# Nanobody changes at the interface with proteasome assembly chaperone 1

The target was proteasome assembly chaperone 1 from the grass family (Poaceae), possibly a single domain of it.

Target sequence: MEDVVTDAPPPSRFSPDDLDNFAAPPPQPTPILVVSPANPSPAPRRLLILLISPTSLALLPHLPSPPPLHASLLLPELPLERSQPPIRVYLHAPSGTLLAAAHGPAPVPAHRARAVARSLVSALQPEEVLVLDAVRSGAYRGRLAADEPVEGKLETRAARGRGGVGAARGVAALAPPGSVVDGLGAAVLAECEMRGKAASMVVTWPEGARPAEFGVMRRVAAELGVDPAKAAAGRVAGRAELDALYT

Starting nanobody sequence: DVQLVESGGGLVQPGGSLRLSCAASGFTSSLKIMGWFRQAPGKEREFIGAIAVDSGRTFYAVSEKGRFTISRDNSKNTLYLQMNSLRPEDTAVYYCAANRLGVINEYGFDYWGQGTLVTVSS

Computed backbone of the complex, before any changes:
Amino acid sequence: MEDVVTDAPPPSRFSPDDLDNFAAPPPQPTPILVVSPANPSPAPRRLLILLISPTSLALLPHLPSPPPLHASLLLPELPLERSQPPIRVYLHAPSGTLLAAAHGPAPVPAHRARAVARSLVSALQPEEVLVLDAVRSGAYRGRLAADEPVEGKLETRAARGRGGVGAARGVAALAPPGSVVDGLGAAVLAECEMRGKAASMVVTWPEGARPAEFGVMRRVAAELGVDPAKAAAGRVAGRAELDALYT
Amino acid sequence: DVQLVESGGGLVQPGGSLRLSCAASGFTSSLKIMGWFRQAPGKEREFIGAIAVDSGRTFYAVSEKGRFTISRDNSKNTLYLQMNSLRPEDTAVYYCAANRLGVINEYGFDYWGQGTLVTVSS
């Protein structure tokens, strides 16, 4: 849940003098999605998987072949010279699935999550969205056993009508109700809900656990041709380590 | 709706310079990206570069070698392409394009101009 937008600006009844004296910084610029020209036909994509959790990202190095880069999402206010894009989107050609890896020198700032979510969903226009995120222990209100993996999902109404999105089928609803889920994943789920789009967000605990410990990760791995048992634990790595995997 | 009109094309000698303009009219407040493409005779359309309207940040095709500069005058809703050190292989129809989404994709632009011919010939 992102409170920054719940305080929508008051009525716009500024006097002309107020508008002339308005010195607030300009609104943050629209995120830019640069689509690779290697794909000349923009065929509709059925599924977008957004990989946020370290566990989900740990699957990518083990793909049978490197997936081609489909798009990069840039934040224009960040320096481009040495920055990696906050999000890189790869095409898994055998399935036609778009894999959006949320990594880079800095994560998507919380105040930018809504704009980034809108940009990804509107530009890529997937039929369905699966978000793979992690529970940070301070935010989760349910029981956490240090030695037992937990997975739970949140879904848009449209996803529940379909029985879930992809590998999220069979994942239990996240409990307890009202558990705080924030950041980019929550923003994407909210954007999909507003659009009536089927989206499932699966959150996992512990954050860096091995992919093979979660049913959702095993099912994603099967779709991608990855043996999840070969992927190491997705520890919370420094940004340089994550960037090196995809340079 | 949005209309894009290019101007400034013509005949120029090798090594010369030329500045193309693209005037945008109609419902322009929703545009997020403006860019330049070109199409040489018998070839596919080629992306040159683009500018993000609300940040002013420019993006150029990987093949671009820095001879071309994109700029925009927000007050006139006009996009520019400054072309320097022109060569015969730069002969093409140059197109202005614009997009309501923050997307730079040679196949994803919403609006296109009619094009302006640039001929580089001794």

Nothing was measured experimentally; all structures and binding effects were predicted by computation.

## 1. F59G/V103F

In the binder, F59 of CDR2 rested against target I32 and L74, and V103 of CDR3 against target A123. With F59G/V103F, the binder was expected to bind far less tightly, so the starting sequence remained the working design. No reliable binding mode emerged. Stripping an aromatic ring from a hydrophobic patch or crowding position 103 could have been responsible.

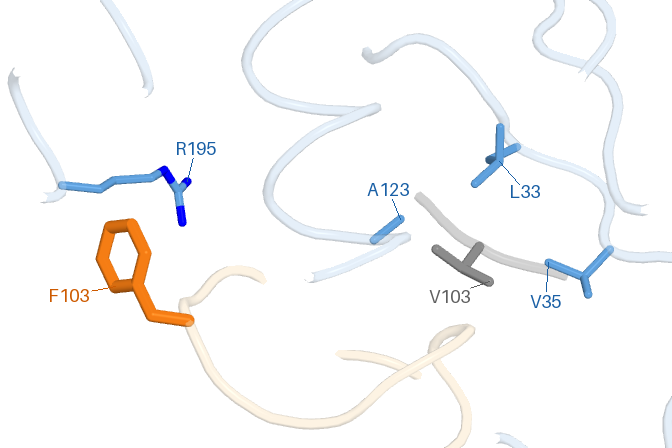
V103F overlaid on the earlier pose, with the old side chain in gray, the new one in orange, and target L33, V35, A123 and R195 in blue. Each close-up shows one of several predicted models, with close polar atoms joined by dashes; a bond that most other predictions lack is treated as absent in the text.

## 2. I104F/E106I/Y107I

In CDR3, I104 touched target I32 and formed backbone hydrogen bonds with target L33 and V35. Binder E106 grazed target P37, and Y107 lay against target P40. I104F/E106I/Y107I was predicted to give a much worse binder and was dropped. The mutant could not be placed with confidence. A bulky ring at 104 may have disturbed the backbone pairing, though that change was not isolated.

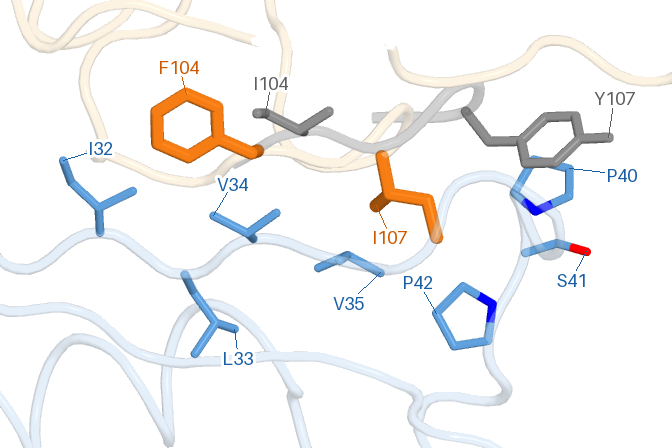
I104F and Y107I beside target I32–V35 and P40–P42.

## 3. L101I

Binder L101, in CDR3, contacted S122 on a target helix. What L101I did, in the prediction, was sharply reduce binding, and leucine was retained. No dependable complex was available to explain this, although branching closer to the backbone might have strained the loop.

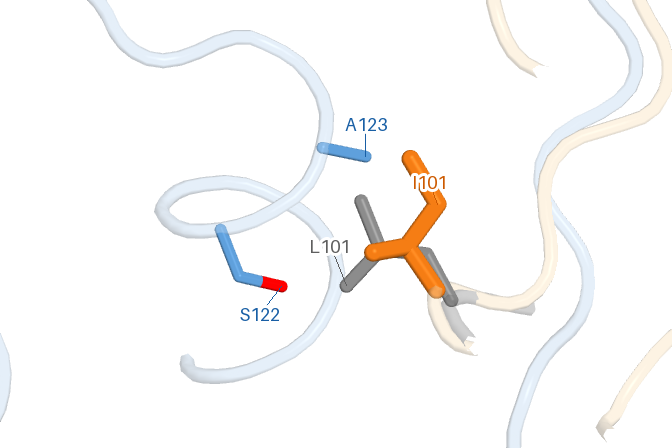
L101I beside target S122 and A123.

## 4. R57K/L101I/G102R

In CDR2, R57 hydrogen-bonded to the backbone of target P76 and lay against target P76 and L80. Binder L101 touched target S122, while G102 paired backbones with target L33. With R57K/L101I/G102R, binding was expected to be far weaker, and the mutant was discarded. Its placement was uncertain. L101I had been damaging alone, so the other changes could not be judged.

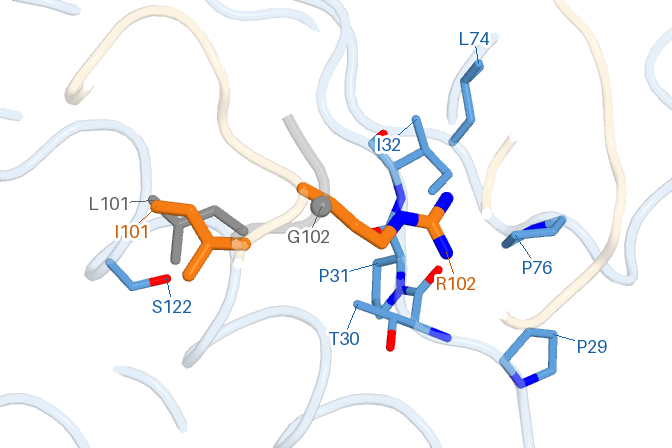
G102R and L101I overlaid on the earlier pose, with target P29–I32, L74, P76 and S122.

## 5. D54S/S55K

In CDR2, D54 touched target P29 and hydrogen-bonded to target T30, while S55 contacted target P29 and P76. D54S/S55K was modelled as a much poorer binder and was not kept. No convincing interface formed. Serine may have been too short to replace aspartate's hydrogen bonds, or lysine too large to fit beside the prolines.

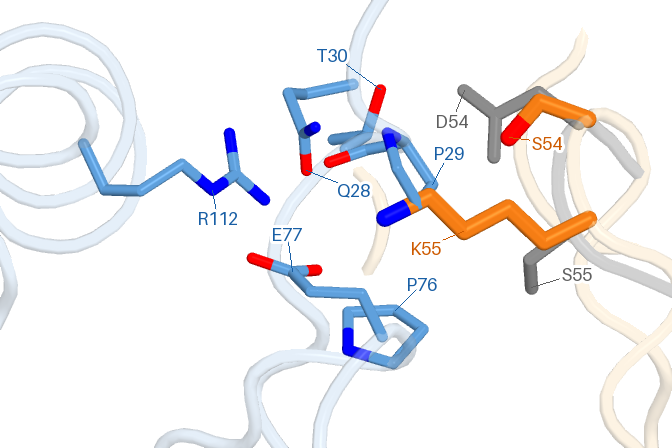
D54S/S55K overlaid on the earlier pose, near target P29, T30, P76 and E77.

## 6. V103F/Y107I

Binder V103 and Y107 contacted target A123 and P40, respectively. The computed effect of V103F/Y107I was a large loss of binding, leaving the working design unchanged. The binding geometry was unresolved. Phenylalanine may have crowded the target helix, or isoleucine may have suited the target loop poorly; neither was tested alone.

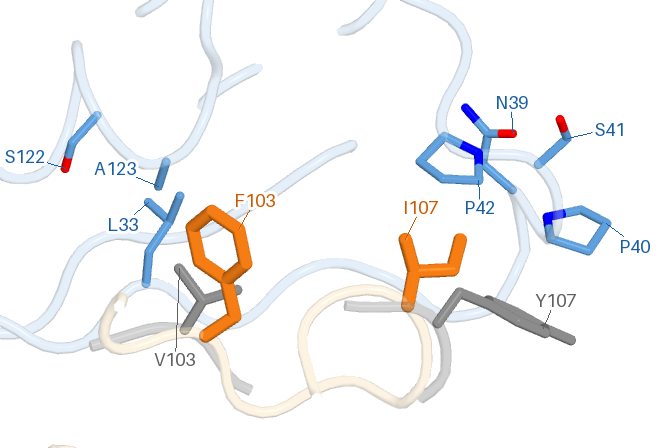
V103F/Y107I overlaid on the earlier pose, near target L33, N39–P42, S122 and A123.

## 7. Y107R

Binder Y107 leaned on P40 in a proline-rich target loop. With Y107R, the binder was expected to bind more tightly, and this mutant became the working design. Arginine only brushed target P37, N39, P40 and S41, so its contacts did not readily explain the gain. A flexible, charged side chain may have suited this loop better than an aromatic ring.

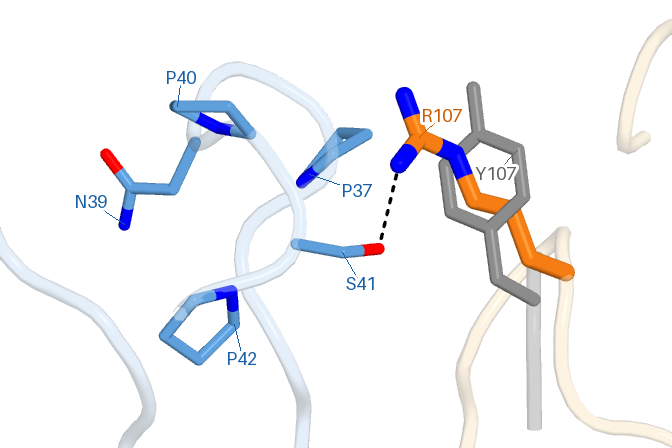
Y107R beside target P37 and N39–P42.

## 8. R107N

Binder R107 lightly touched target P37 and N39–S41. R107N was predicted to give a worse binder, so arginine stayed. Asparagine hydrogen-bonded to the backbone of target P40, but the binder shifted and its E106 lost packing against target P37. The shorter side chain may have reached the loop only at the expense of the surrounding fit.

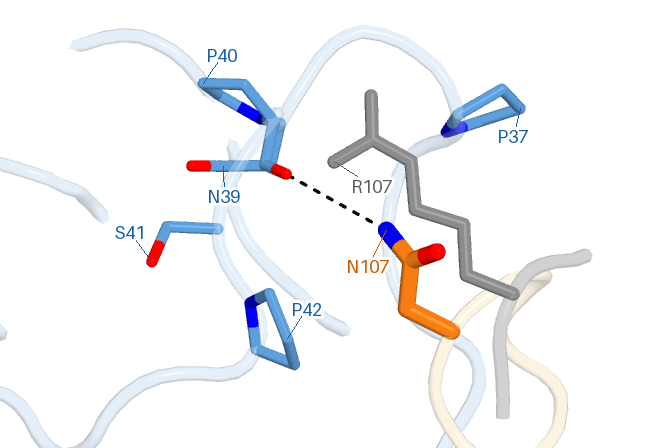
R107N beside target P37 and N39–P42.

## 9. A52W/R57W

In CDR2, A52 sat against target I32. Binder R57 hydrogen-bonded to the target backbone at P76 and L78 and contacted target P76 and L80. What A52W/R57W did was greatly reduce predicted binding, and it was set aside. No trustworthy pose was found. Tryptophan plausibly overfilled the space at 52 or failed to replace arginine's hydrogen bonds at 57.

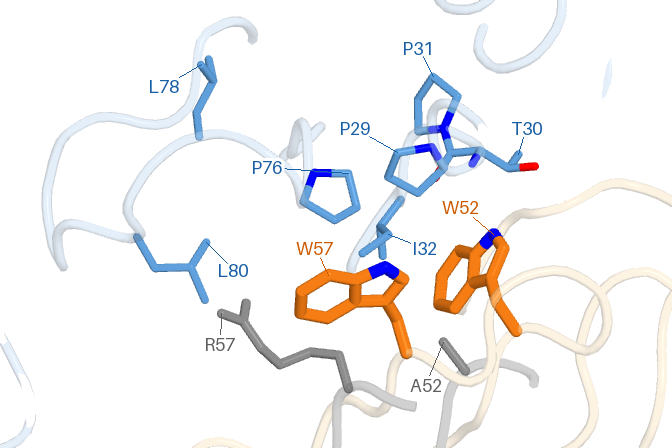
A52W/R57W beside target P29–I32, P76, L78 and L80.

## 10. S55D/G102R/E106D

Binder S55 touched target P29 and P76, G102 paired with the backbone of target L33, and E106 rested on target P37. With S55D/G102R/E106D, the binder was expected to bind much less tightly, and the changes were rejected. The complex was too uncertain to interpret. Arginine may have been too large for the paired backbone at 102, although either aspartate could also have contributed.

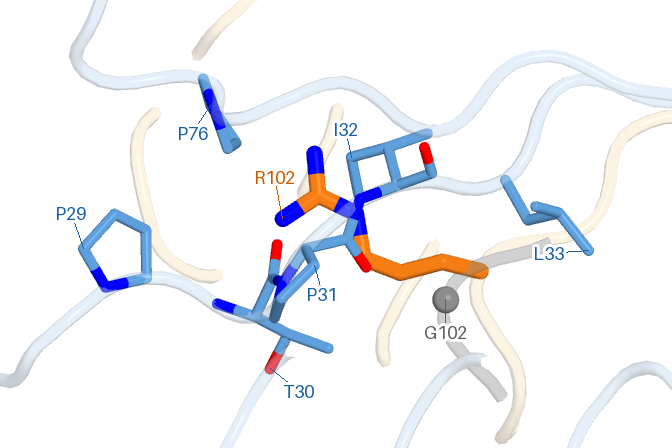
G102R overlaid on the earlier pose, near target P29–L33 and P76.

## 11. F59W/G102A

Binder F59 contacted target I32 and L74, and G102 hydrogen-bonded to target L33 through the backbone. F59W/G102A was modelled as a better binder and became the working design, retaining Y107R. Tryptophan left target I32 and spread across target V34, L74, L80 and R82. Alanine preserved the backbone bond and added contact with target T30, while binder framework residue V62 met target R82. Broader packing probably helped, but the credit could not be divided between the changes.

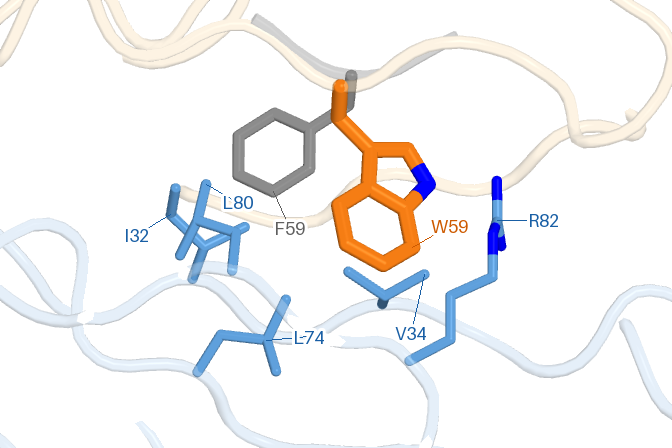
F59W beside target I32, V34, L74, L80 and R82.

## 12. G56S/L101P/F109M

Binder G56 (CDR2) and F109 (CDR3) had no persistent target contact, and L101 now only grazed target S122. The predicted effect of G56S/L101P/F109M was a steep fall in binding, and the mutant was abandoned. It had no well-defined placement. Proline, which restricts the backbone, may have distorted CDR3, though this mutant alone could not establish that.

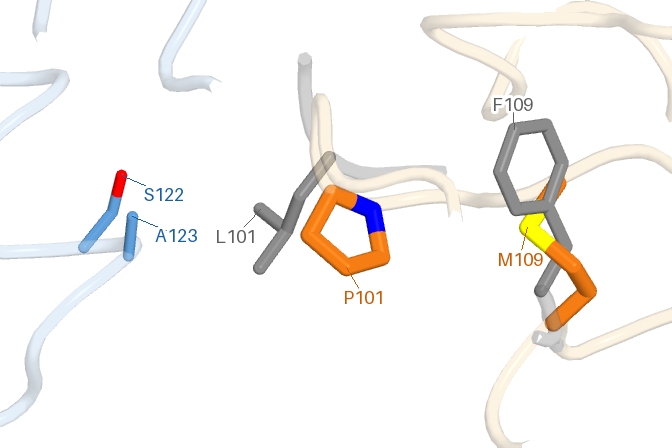
L101P and F109M overlaid on the earlier pose, with target S122 and A123.

## 13. G56S/G108N/F109M

Binder G56 and the CDR3 residues G108 and F109 all lacked stable contact with the target. With G56S/G108N/F109M, the binder was expected to bind more tightly, and all three changes entered the working design. The new residues made no lasting contact either, but the binder shifted, bringing its W59, V103 and E106 against target E81, V35 and V34, respectively. The benefit was probably indirect, through loop shape. Because G56S and F109M were tolerated here, L101P became the likeliest cause of the preceding loss.

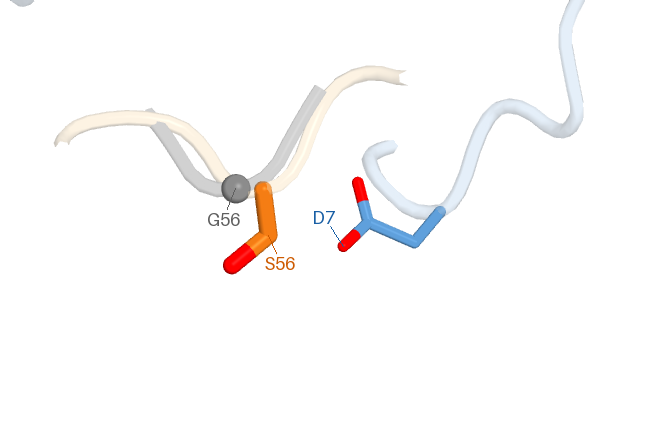
G56S shown with target D7.

## 14. W59F/A102G/R107N

Binder W59 covered target V34, L74 and L80–R82, while A102 touched target T30 and paired with target L33. Binder R107 by now hydrogen-bonded to the target backbone at P37 and A38 and lay against target P37 and P40. W59F/A102G/R107N was predicted to give a far worse binder and was not adopted.

Phenylalanine reached only target I32, V34 and L74, glycine kept just the backbone bond, and asparagine made no sustained contact. The binder moved, its Y60 and V62 disengaging from target R82 and its V103 from target V35. In line with mutants 8 and 11, the smaller side chains probably supported a less extensive interface.

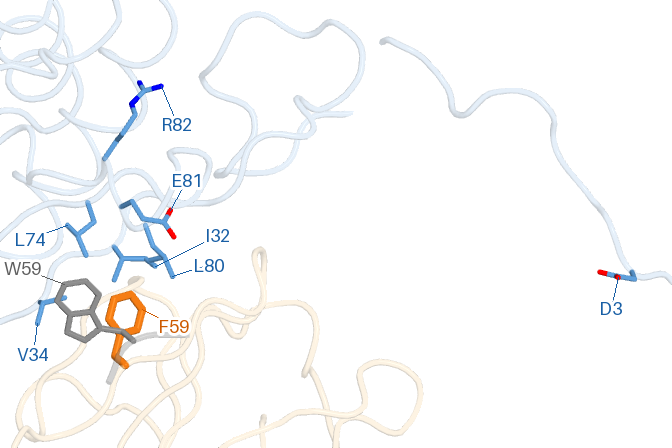
W59F beside target I32, V34, L74 and L80–R82.

## 15. E106L

Binder E106 formed a salt bridge with target R82, hydrogen-bonded to target S36, touched target V34 and paired backbones with target V35. What E106L did was reduce predicted binding, so glutamate was retained.

Leucine kept the backbone pairing and contacted target V34 and S36, but lost the salt bridge and the S36 hydrogen bond. As the pose shifted, binder I33 and W59 gained contact with target I32, and W59 also with target P76. Binder A52, S55 and R57 lost packing against target I32, P76 and L80, respectively. The added hydrophobic contact apparently did not compensate for these losses.

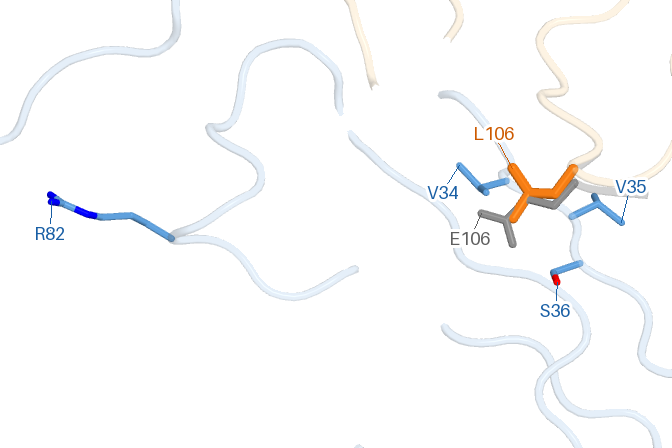
E106L beside target V34, V35, S36 and R82.

## Final design and interface preferences

Mutant 13 was the best design overall. It carried G56S/F59W/G102A/Y107R/G108N/F109M and was predicted to bind far better than the starting nanobody, with a confidently modelled interface.

Final sequence: DVQLVESGGGLVQPGGSLRLSCAASGFTSSLKIMGWFRQAPGKEREFIGAIAVDSSRTWYAVSEKGRFTISRDNSKNTLYLQMNSLRPEDTAVYYCAANRLAVINERNMDYWGQGTLVTVSS

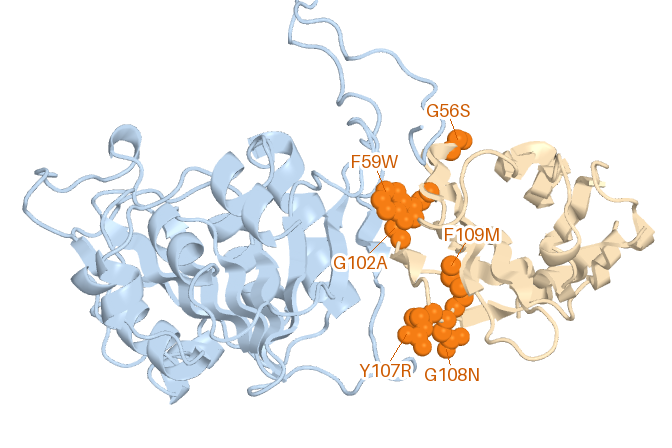
The whole final complex, with the target in pale blue, the binder in pale orange and side chains that differ from the start as orange spheres.

The predictions favored a CDR3 whose A102, I104 and E106 paired backbones with the target strand at L33 and V35. The preferred binder side chains were small at 102, aliphatic at 103 and 104, glutamate at 106 for target S36 and R82, and arginine at 107 for the target's P37–P40 loop. In CDR2, they favored tryptophan at 59 (introduced alongside A102) across target V34, L74 and L80–R82, with binder Y60 and V62 also engaging target R82. Small residues remained at binder positions 52 and 55, while D54 and R57 supplied hydrogen bonds to the target's loops.

The predictions argued most directly against L101I, E106L and R107N, each tested alone. Glycine at binder position 59, proline at 101 and larger side chains at 52, 55, 57 or 102–104 also appeared unfavorable, although that evidence came only from combined changes.